# A minibinder on the sheet of S-adenosylmethionine decarboxylase

The starting design is a 63-residue minibinder that lays a strand and a helix against a β-sheet of S-adenosylmethionine decarboxylase from Actinomyces. Every structure and effect described here comes from a prediction model, and no binding has been measured.

Target, possibly a single domain of the enzyme: MQPASICSVGFRLSGAQRDTLDDLEAIERALRRVADAAALTPVASVHHRFQPQGISAVLVLAESHIAIHTWPEERTAHVTLTSCRDLPADTIVSVSRLLKGDLGAGTVVSGTVVV

Starting design: SIKRYKFDLGDEVVEVEYDKDKKKAYVYLNGKKYTLEVNNKGFEEKVARAAAEAIYLRELSRQ

The predicted pose of the binder on its target:
């Protein structure tokens, strides 16, 4: 019996660029680069801008999603990537590097749940 | 035209009104209304669910 795998990876970004965390275009570009790196196909997107700042955005995939929540005032962001496919460790590393670079973060910490 | 959804999320029921013509999702949680912008390519229920989950998770993080 092969185990079923549903992979959910959370990323916490700290020390990120305040302006970037409130820049919807930068946020959307980062999410699409993550989807590309994970070989997942976006089908829709939705976002909310908080006052005075901060964005929550979701890139909707056919069977999953990538979500980001930003707090420019704390220079932090949380990203969740859920996939019905295994995410190789190399892919998780690549995604971490993309997010760190795109958001100008000082640190990225990730955690994976496989069920 | 407006479609309405209710999602059971972590013992909360989150209501969403999806206005296709205006490309907006209105999420109602804890007596507040959130207006989300949608890039509509179909998938209305998935988009509504994503909107509800995003707002729900964001509000949990404030606790």
């Amino acid at each position: 019996m092969q185990p079923a795998s549903i992979c959910s990876v959370g990323f916490r970004l700290s020390g990120a660029q305040r302006d970037t965390l409130d820049d919807l275009e930068a946020i959307e570009r980062a999410l699409r680069r993550v989807a590309d790196a994970a070989a997942l196909t976006p089908v829709a997107s939705v976002h909310h801008r908080f006052q005075p700042q901060g964005i929550s955005a979701v890139l909707v995939l056919a069977e999953s999603h990538i979500a980001i929540h930003t707090w420019p005032e704390e220079r932090t962001a949380h990203v969740t990537l859920t996939s019905c496919r295994d995410l190789p460790a190399d892919t998780i590393v690549s995604v971490s590097r993309l997010l760190k670079g795109d958001l100008g973060a000082g640190t990225v910490v990730s955690g994976t749940v496989v069920v | 035209s407006i479609k309405r959804y209710k999602f059971d999320l972590g013992d909360e029921v989150v209501e969403v009104e999806y206005d296709k013509d205006k490309k907006k999702a209105y999420v109602y949680l804890n007596g507040k209304k959130y207006t989300l912008e949608v890039n509509n390519k179909g998938f209305e229920e998935k988009v509504a669910r994503a909107a509800a989950e995003a707002i729900y998770l964001r509000e949990l993080s404030r606790q």

The binder's fourth strand runs along the target's sheet edge. Binder Thr35, Glu37 and the loop residue Asn39 hydrogen-bond to target His48, His47 and Ser45, respectively. Binder Tyr34, Leu36 and Val38 cover the target from Phe50 to Val46, and binder Phe43 rests on target Val43.

The binder's helix crosses the face of the sheet, where its Ala50 meets target Val58 and its Arg58 reaches among target Phe50, His69 and Trp71. Each design below is compared with the parent sequence, meaning the best one up to that point.

## The helix across the sheet face

The first design changes binder Glu53 to Trp and Arg58 to Thr, and is expected to reduce affinity greatly. Arg58 lies against target Phe50, His69 and Trp71, and hydrogen-bonds to Ser56 and the backbone of Ile55 and Thr70. The shorter Thr still touches Phe50 and bonds to Ser56 and His69, but loses the rest.

Binder Trp53 finds no lasting partner where Glu grazed target His65. Binder Arg62 settles on target Phe50, while binder Val38 and Phe43 lose their packing. The shortening at 58 is a plausible cause, though the edits are not separated, and neither is kept.

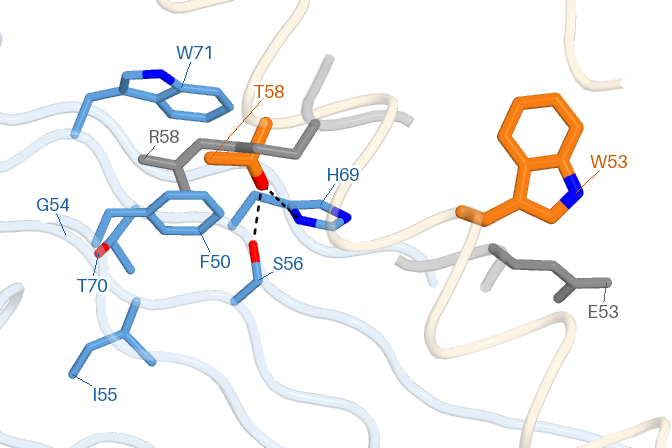
Binder Arg58 to Thr and Glu53 to Trp, with old side chains in gray, new ones in orange, and target residues including Phe50, His69 and Trp71 in blue. These views use one predicted model apiece and draw its polar contacts as dashes; only those that persist from model to model count as bonds in the text.

Changing Leu57 to Glu, also on the binder's helix, is computed to be favorable. Leu only brushes target His69, whereas Glu lies against it and forms a hydrogen bond. Binder Asn39 also gains a bond to target Ser45. A carboxylate probably suits the polar imidazole better than a hydrocarbon does. Glu57 joins the parent sequence.

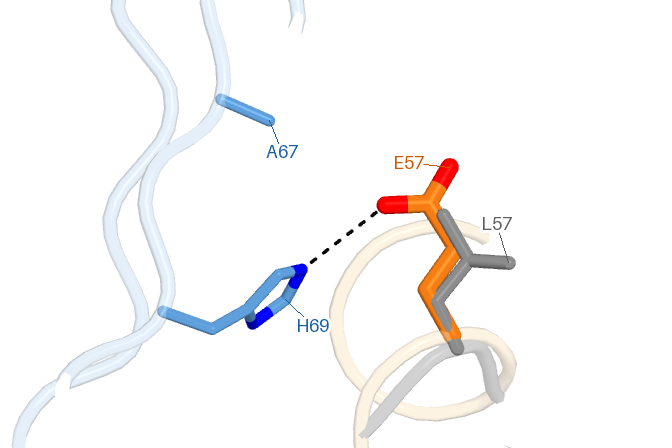
Binder Leu57 to Glu, with target Ala67 and His69.

## The middle of the edge strand

Binder Leu36 to Met leaves the predicted affinity about the same. Both side chains cover target Val46, His47 and His48, although binder Ile55 slips off His48 in the Met design. The two are hydrophobic and similar in volume, which may make them interchangeable here. Leu stays.

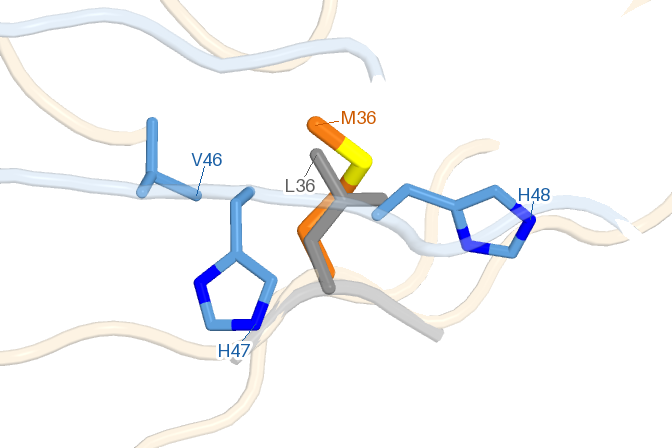
Binder Leu36 to Met, with target Val46, His47 and His48.

## The end of the helix, by target Trp71 and His69

The design with binder Arg62 changed to Asp is superior by the score. Arg has no steady partner on the target, while Asp hydrogen-bonds to target Trp71, whose indole NH is a natural donor for a carboxylate. Target Glu73 and Glu74 are nearby, so this specific bond is a likelier explanation than general charge attraction. Asp62 is carried forward alongside Glu57.

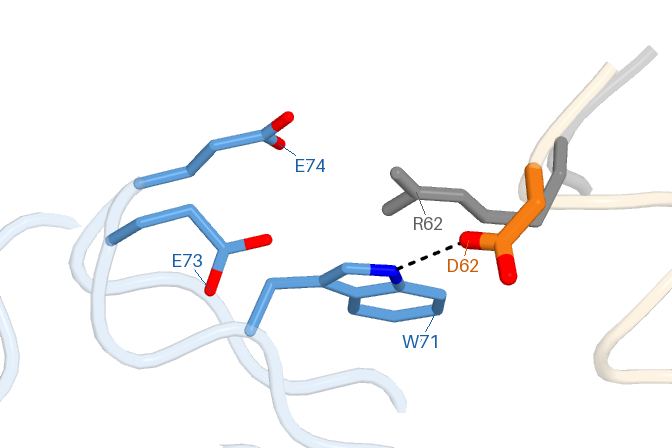
Binder Arg62 to Asp, with target Trp71, Glu73 and Glu74.

Shortening binder Glu57 to Asp is computed to be roughly neutral. Asp loses the hydrogen bond to target His69 and hardly reaches the ring. That bond alone is therefore unlikely to explain the earlier gain, and having an acidic residue in place of Leu may matter more. The parent sequence keeps Glu.

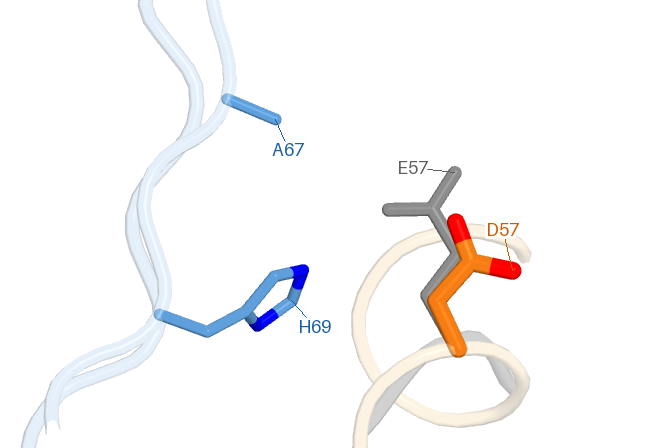
Binder Glu57 to Asp, with target Ala67 and His69.

## The loop between strand and helix

With binder Lys41 changed to His, no real change in affinity is expected. Neither side chain makes a lasting contact with the target, so there is apparently little to gain or lose. Lys remains.

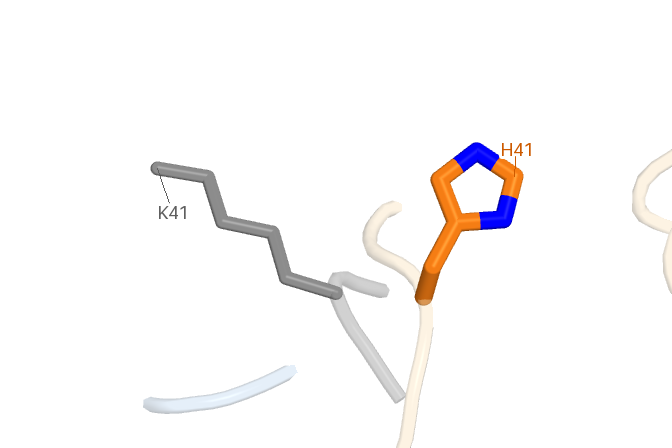
Binder Lys41 to His, with no target residue close enough to be drawn.

Further along the binder's loop, Phe43 to Leu is predicted to destabilize the complex. Leu still sits on target Val43, and binder Lys46 even gains a hydrogen bond to the backbone of target Leu61, so the contacts do not explain the decline. The broader ring may cover Val43 better or support the loop's shape. Phe is retained.

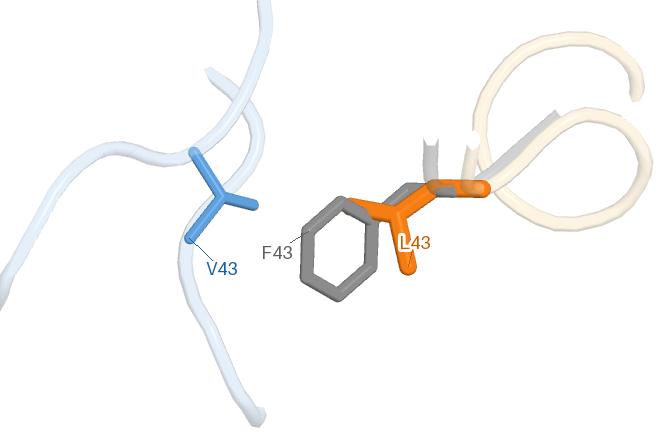
Binder Phe43 to Leu, with target Val43.

## Around target Phe50

Binder Tyr34 to Gln, on the edge strand, is computed to be strongly unfavorable and is discarded. Tyr lies against both His48 and Phe50 of the target. Gln keeps His48 and adds a hydrogen bond to it, but no longer meets Phe50. A polar contact appears to be poor compensation for an aromatic ring on this patch.

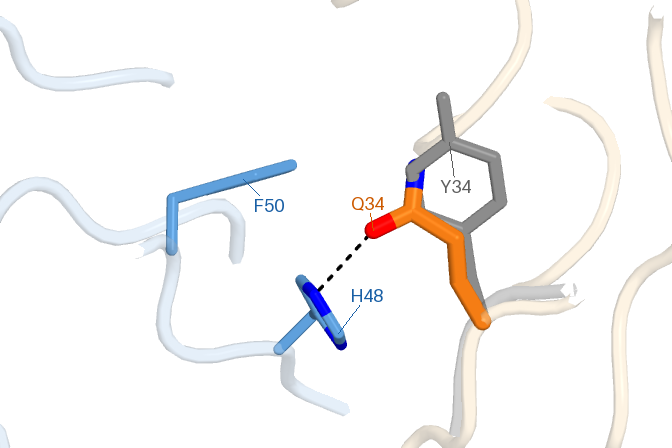
Binder Tyr34 to Gln, with target His48 and Phe50.

On the binder's helix, Arg58 to Lys is expected to reduce affinity. Lys preserves the positive charge and the packing on target Phe50 and Trp71. It gives up target His69, along with the hydrogen bonds to Ile55, Ser56 and Thr70. Charge alone seems insufficient, probably because Arg's flat guanidinium group can lie against rings while donating bonds in several directions. Arg stays.

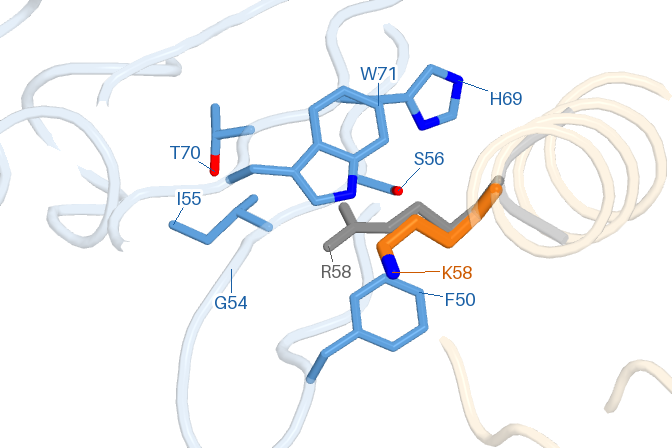
Binder Arg58 to Lys, with target Phe50, Ile55, Ser56, His69, Thr70 and Trp71.

Changing binder Tyr34 to Phe gives a design level with the parent sequence by the score. Phe covers target His48 and Phe50 just as Tyr does. Taken with the Gln design, this suggests that the ring matters and the hydroxyl is dispensable. Tyr is left in place.

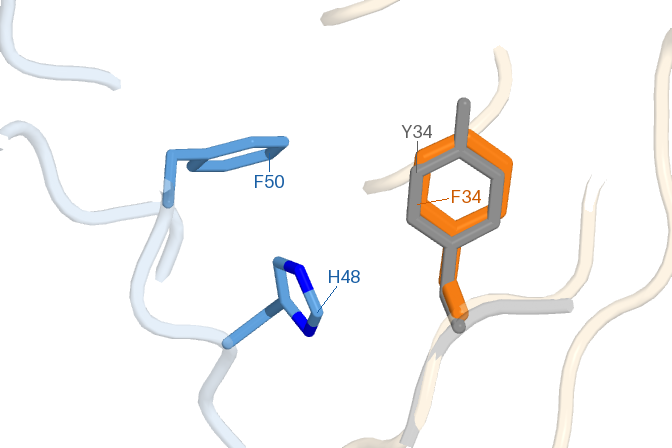
Binder Tyr34 to Phe, with target His48 and Phe50.

## Where strand and helix meet over target Val46

The next design pairs binder Leu36 to Trp with Ala51 to Lys, and is predicted to destabilize the complex severely. In the parent sequence, Leu36 covers target Val46, His47 and His48, and the helix's Ala51 just reaches Val46. The edited binder cannot be placed reliably, so its contacts are unknown. Both edits add bulk near Val46, and one adds a charge, which may overfill this space. Either could be responsible, and both are dropped.

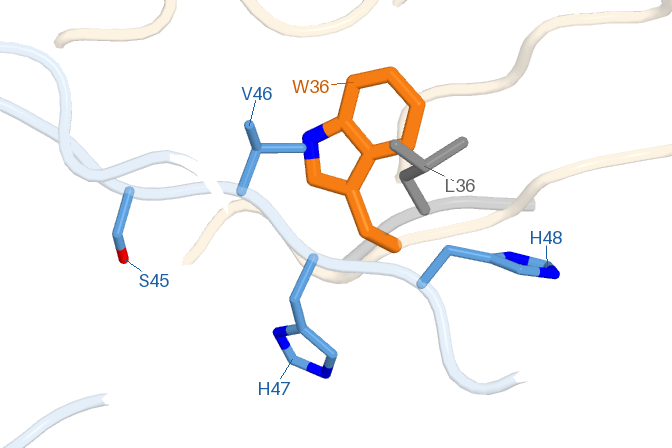
Binder Leu36 to Trp, laid onto the earlier design's pose, with target Ser45, Val46, His47 and His48.

Binder Ala54 to Gln is far inferior by the score. This helical Ala makes only glancing contact with target Val58 and His69, yet with Gln the model finds no convincing arrangement of the two proteins. A light contact need not mean spare room: the methyl group probably lets the helix lie close to the sheet, where a longer polar side chain would not fit. Ala is kept.

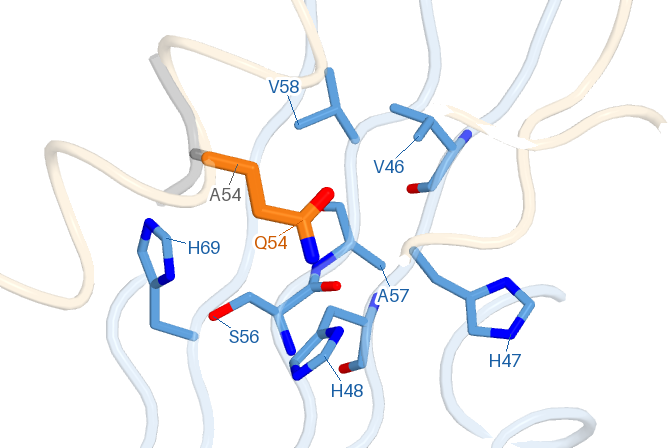
Binder Ala54 to Gln, laid onto the earlier design's pose, with target residues including Val46, Ser56, Val58 and His69.

## The surroundings of target Trp71, and the binder's loop

Replacing binder Asp62 with Tyr is computed to be unfavorable. The hydrogen bond to target Trp71 disappears, and the new ring only skims Phe50 and Trp71. Despite these aromatic neighbors, the position seems better served by a short hydrogen-bond acceptor, and Asp stays.

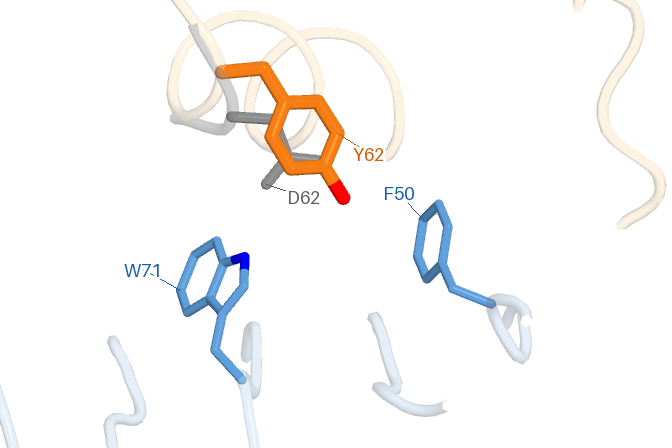
Binder Asp62 to Tyr, with target Phe50 and Trp71.

Together, binder Lys41 to Met and Arg58 to Lys are expected to reduce affinity. Met41, like the Lys it replaces, has no steady hold on the target. Lys58 again keeps target Phe50 and Trp71 while losing His69 and Arg's hydrogen bonds. The result resembles that of Arg58 to Lys alone, which points to that edit as the cause. Neither is adopted.

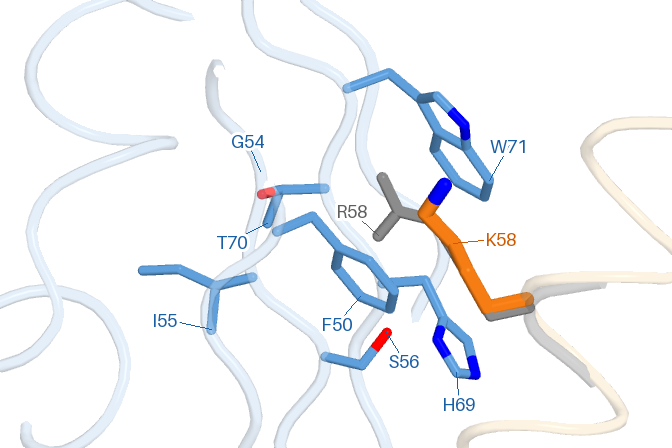
Binder Arg58 to Lys, with target residues including Phe50, Ser56, His69 and Trp71.

## The strand pairing at target His47

Binder Glu37 to Val makes no appreciable difference to the predicted affinity. Val preserves both the backbone hydrogen bonding with target His47 and the packing against it, though binder Ile55 loses touch with target His48. Strand pairing uses main-chain atoms, which probably explains why the charge can go. The parent sequence retains Glu.

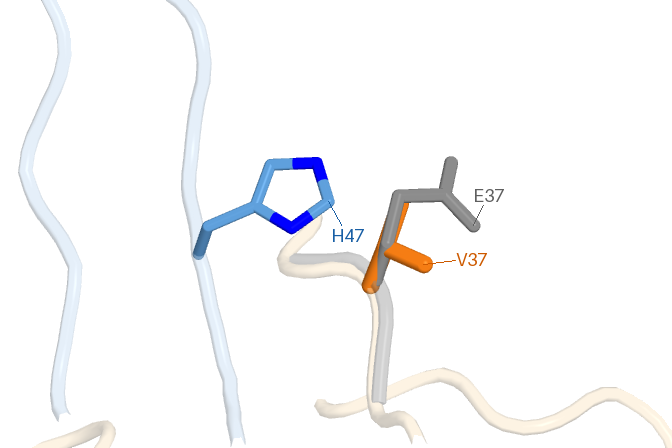
Binder Glu37 to Val, with target His47.

A large loss of affinity is expected when binder Glu37 goes to Phe and Val47 to Tyr. Phe37 pairs with target His47 and lies against it as before. On the helix, Val47 only grazes target Ala44, whereas Tyr presses on Val43, Ala44 and Val60.

Meanwhile, binder Phe43, Lys46 and Ala50 lose their packing on target Val43, Val60 and Val58, respectively. Tyr may be wedging its neighbors away from the sheet, although no design tests it alone. Both edits are set aside.

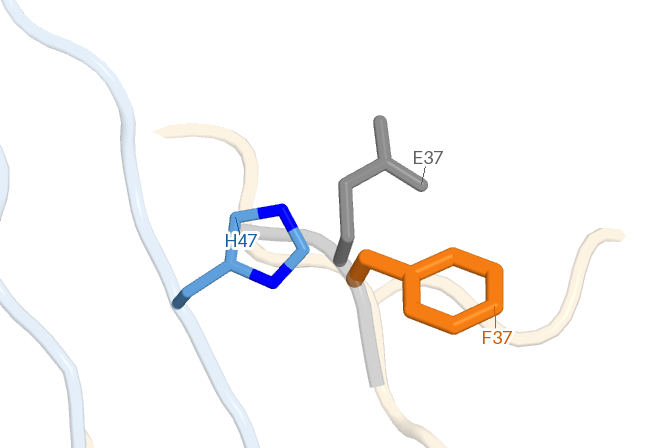
Binder Glu37 to Phe, with target His47.

## The pocket between target Phe50, His69 and Trp71

Binder Arg58 to Met is predicted to destabilize the complex sharply, and is not kept. No dependable placement of the binder emerges. Met is long and could in principle lie against the target's rings, but it has neither Arg's charge nor its hydrogen-bond donors. Considered with Lys, it suggests that this pocket needs polar bonding as well as packing.

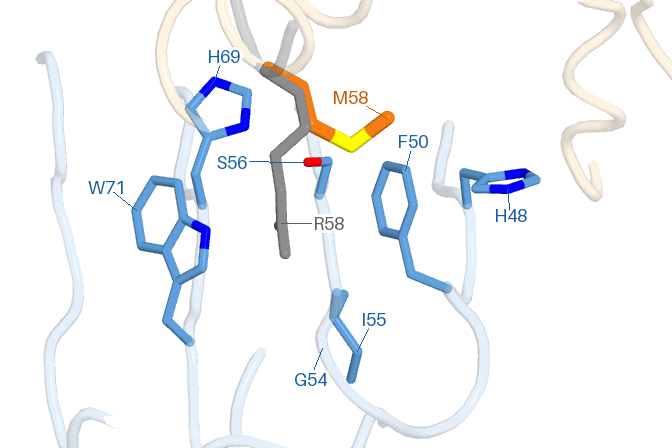
Binder Arg58 to Met, laid onto the earlier design's pose, with target residues including Phe50, Ser56, His69 and Trp71.

## Beside target Ser45 and His65

Binder Asn39 to Ser, combined with Glu53 to Ile, is expected to enhance affinity. Ser39 keeps the main-chain pairing with target Ser45, packs against that residue, and adds a hydrogen bond to its backbone. The small hydroxyl side chain may finish the strand pairing more snugly. Ile53 only brushes target His65, as Glu did, though it removes a charge from the helix. The visible gain is at 39, but the edits are not tested apart, so neither can take the credit. Both are carried forward.

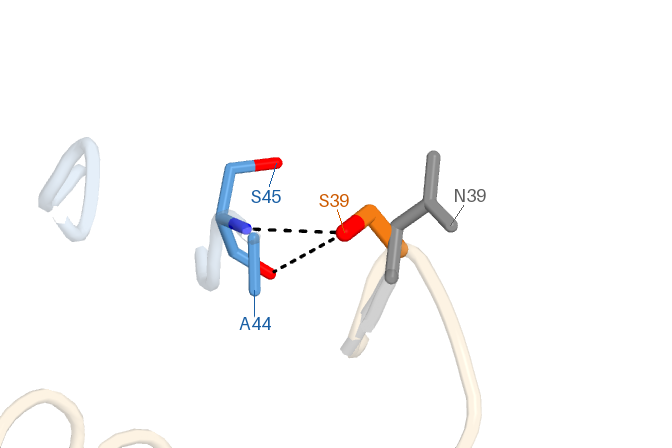
Binder Asn39 to Ser, with target Ala44 and Ser45.

## The complete interface

The best design overall carries Asn39 to Ser, Glu53 to Ile, Leu57 to Glu and Arg62 to Asp. It is far superior to the start by the score, and its interface is predicted with confidence. In this model, binder Asn40 also lies against target Ala44 and hydrogen-bonds to the backbone of Val43.

Final design: SIKRYKFDLGDEVVEVEYDKDKKKAYVYLNGKKYTLEVSNKGFEEKVARAAAIAIYERELSDQ

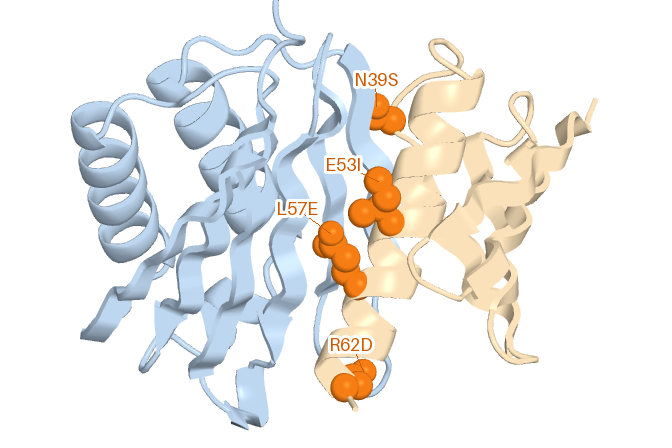
The whole final complex, with the target in pale blue, the binder in pale orange, and side chains that differ from the start as orange spheres.

## What this target wants from a binder

The predictions favor a binder strand paired with the target's edge from Ser45 to His48. Along it, they favor an aromatic ring at binder position 34, over target His48 and Phe50, and a medium-sized hydrophobic residue such as Leu or Met at 36. Position 37 accepts Glu or Val. In the loop, Phe is preferred to Leu at 43, while 41 appears to matter little.

On the helix, the predictions favor Arg58, which combines packing among the target's rings with hydrogen bonds. They also favor an acidic residue at 57 beside target His69, and Asp62 bonded to target Trp71. Ser39 and Ile53 are supported only as a pair.

The changes to avoid, according to the model, are replacing Arg58, removing the ring at 34, and enlarging Ala54. Added bulk at binder positions 36, 47 and 51 is also suspect, although each was tried only alongside another edit.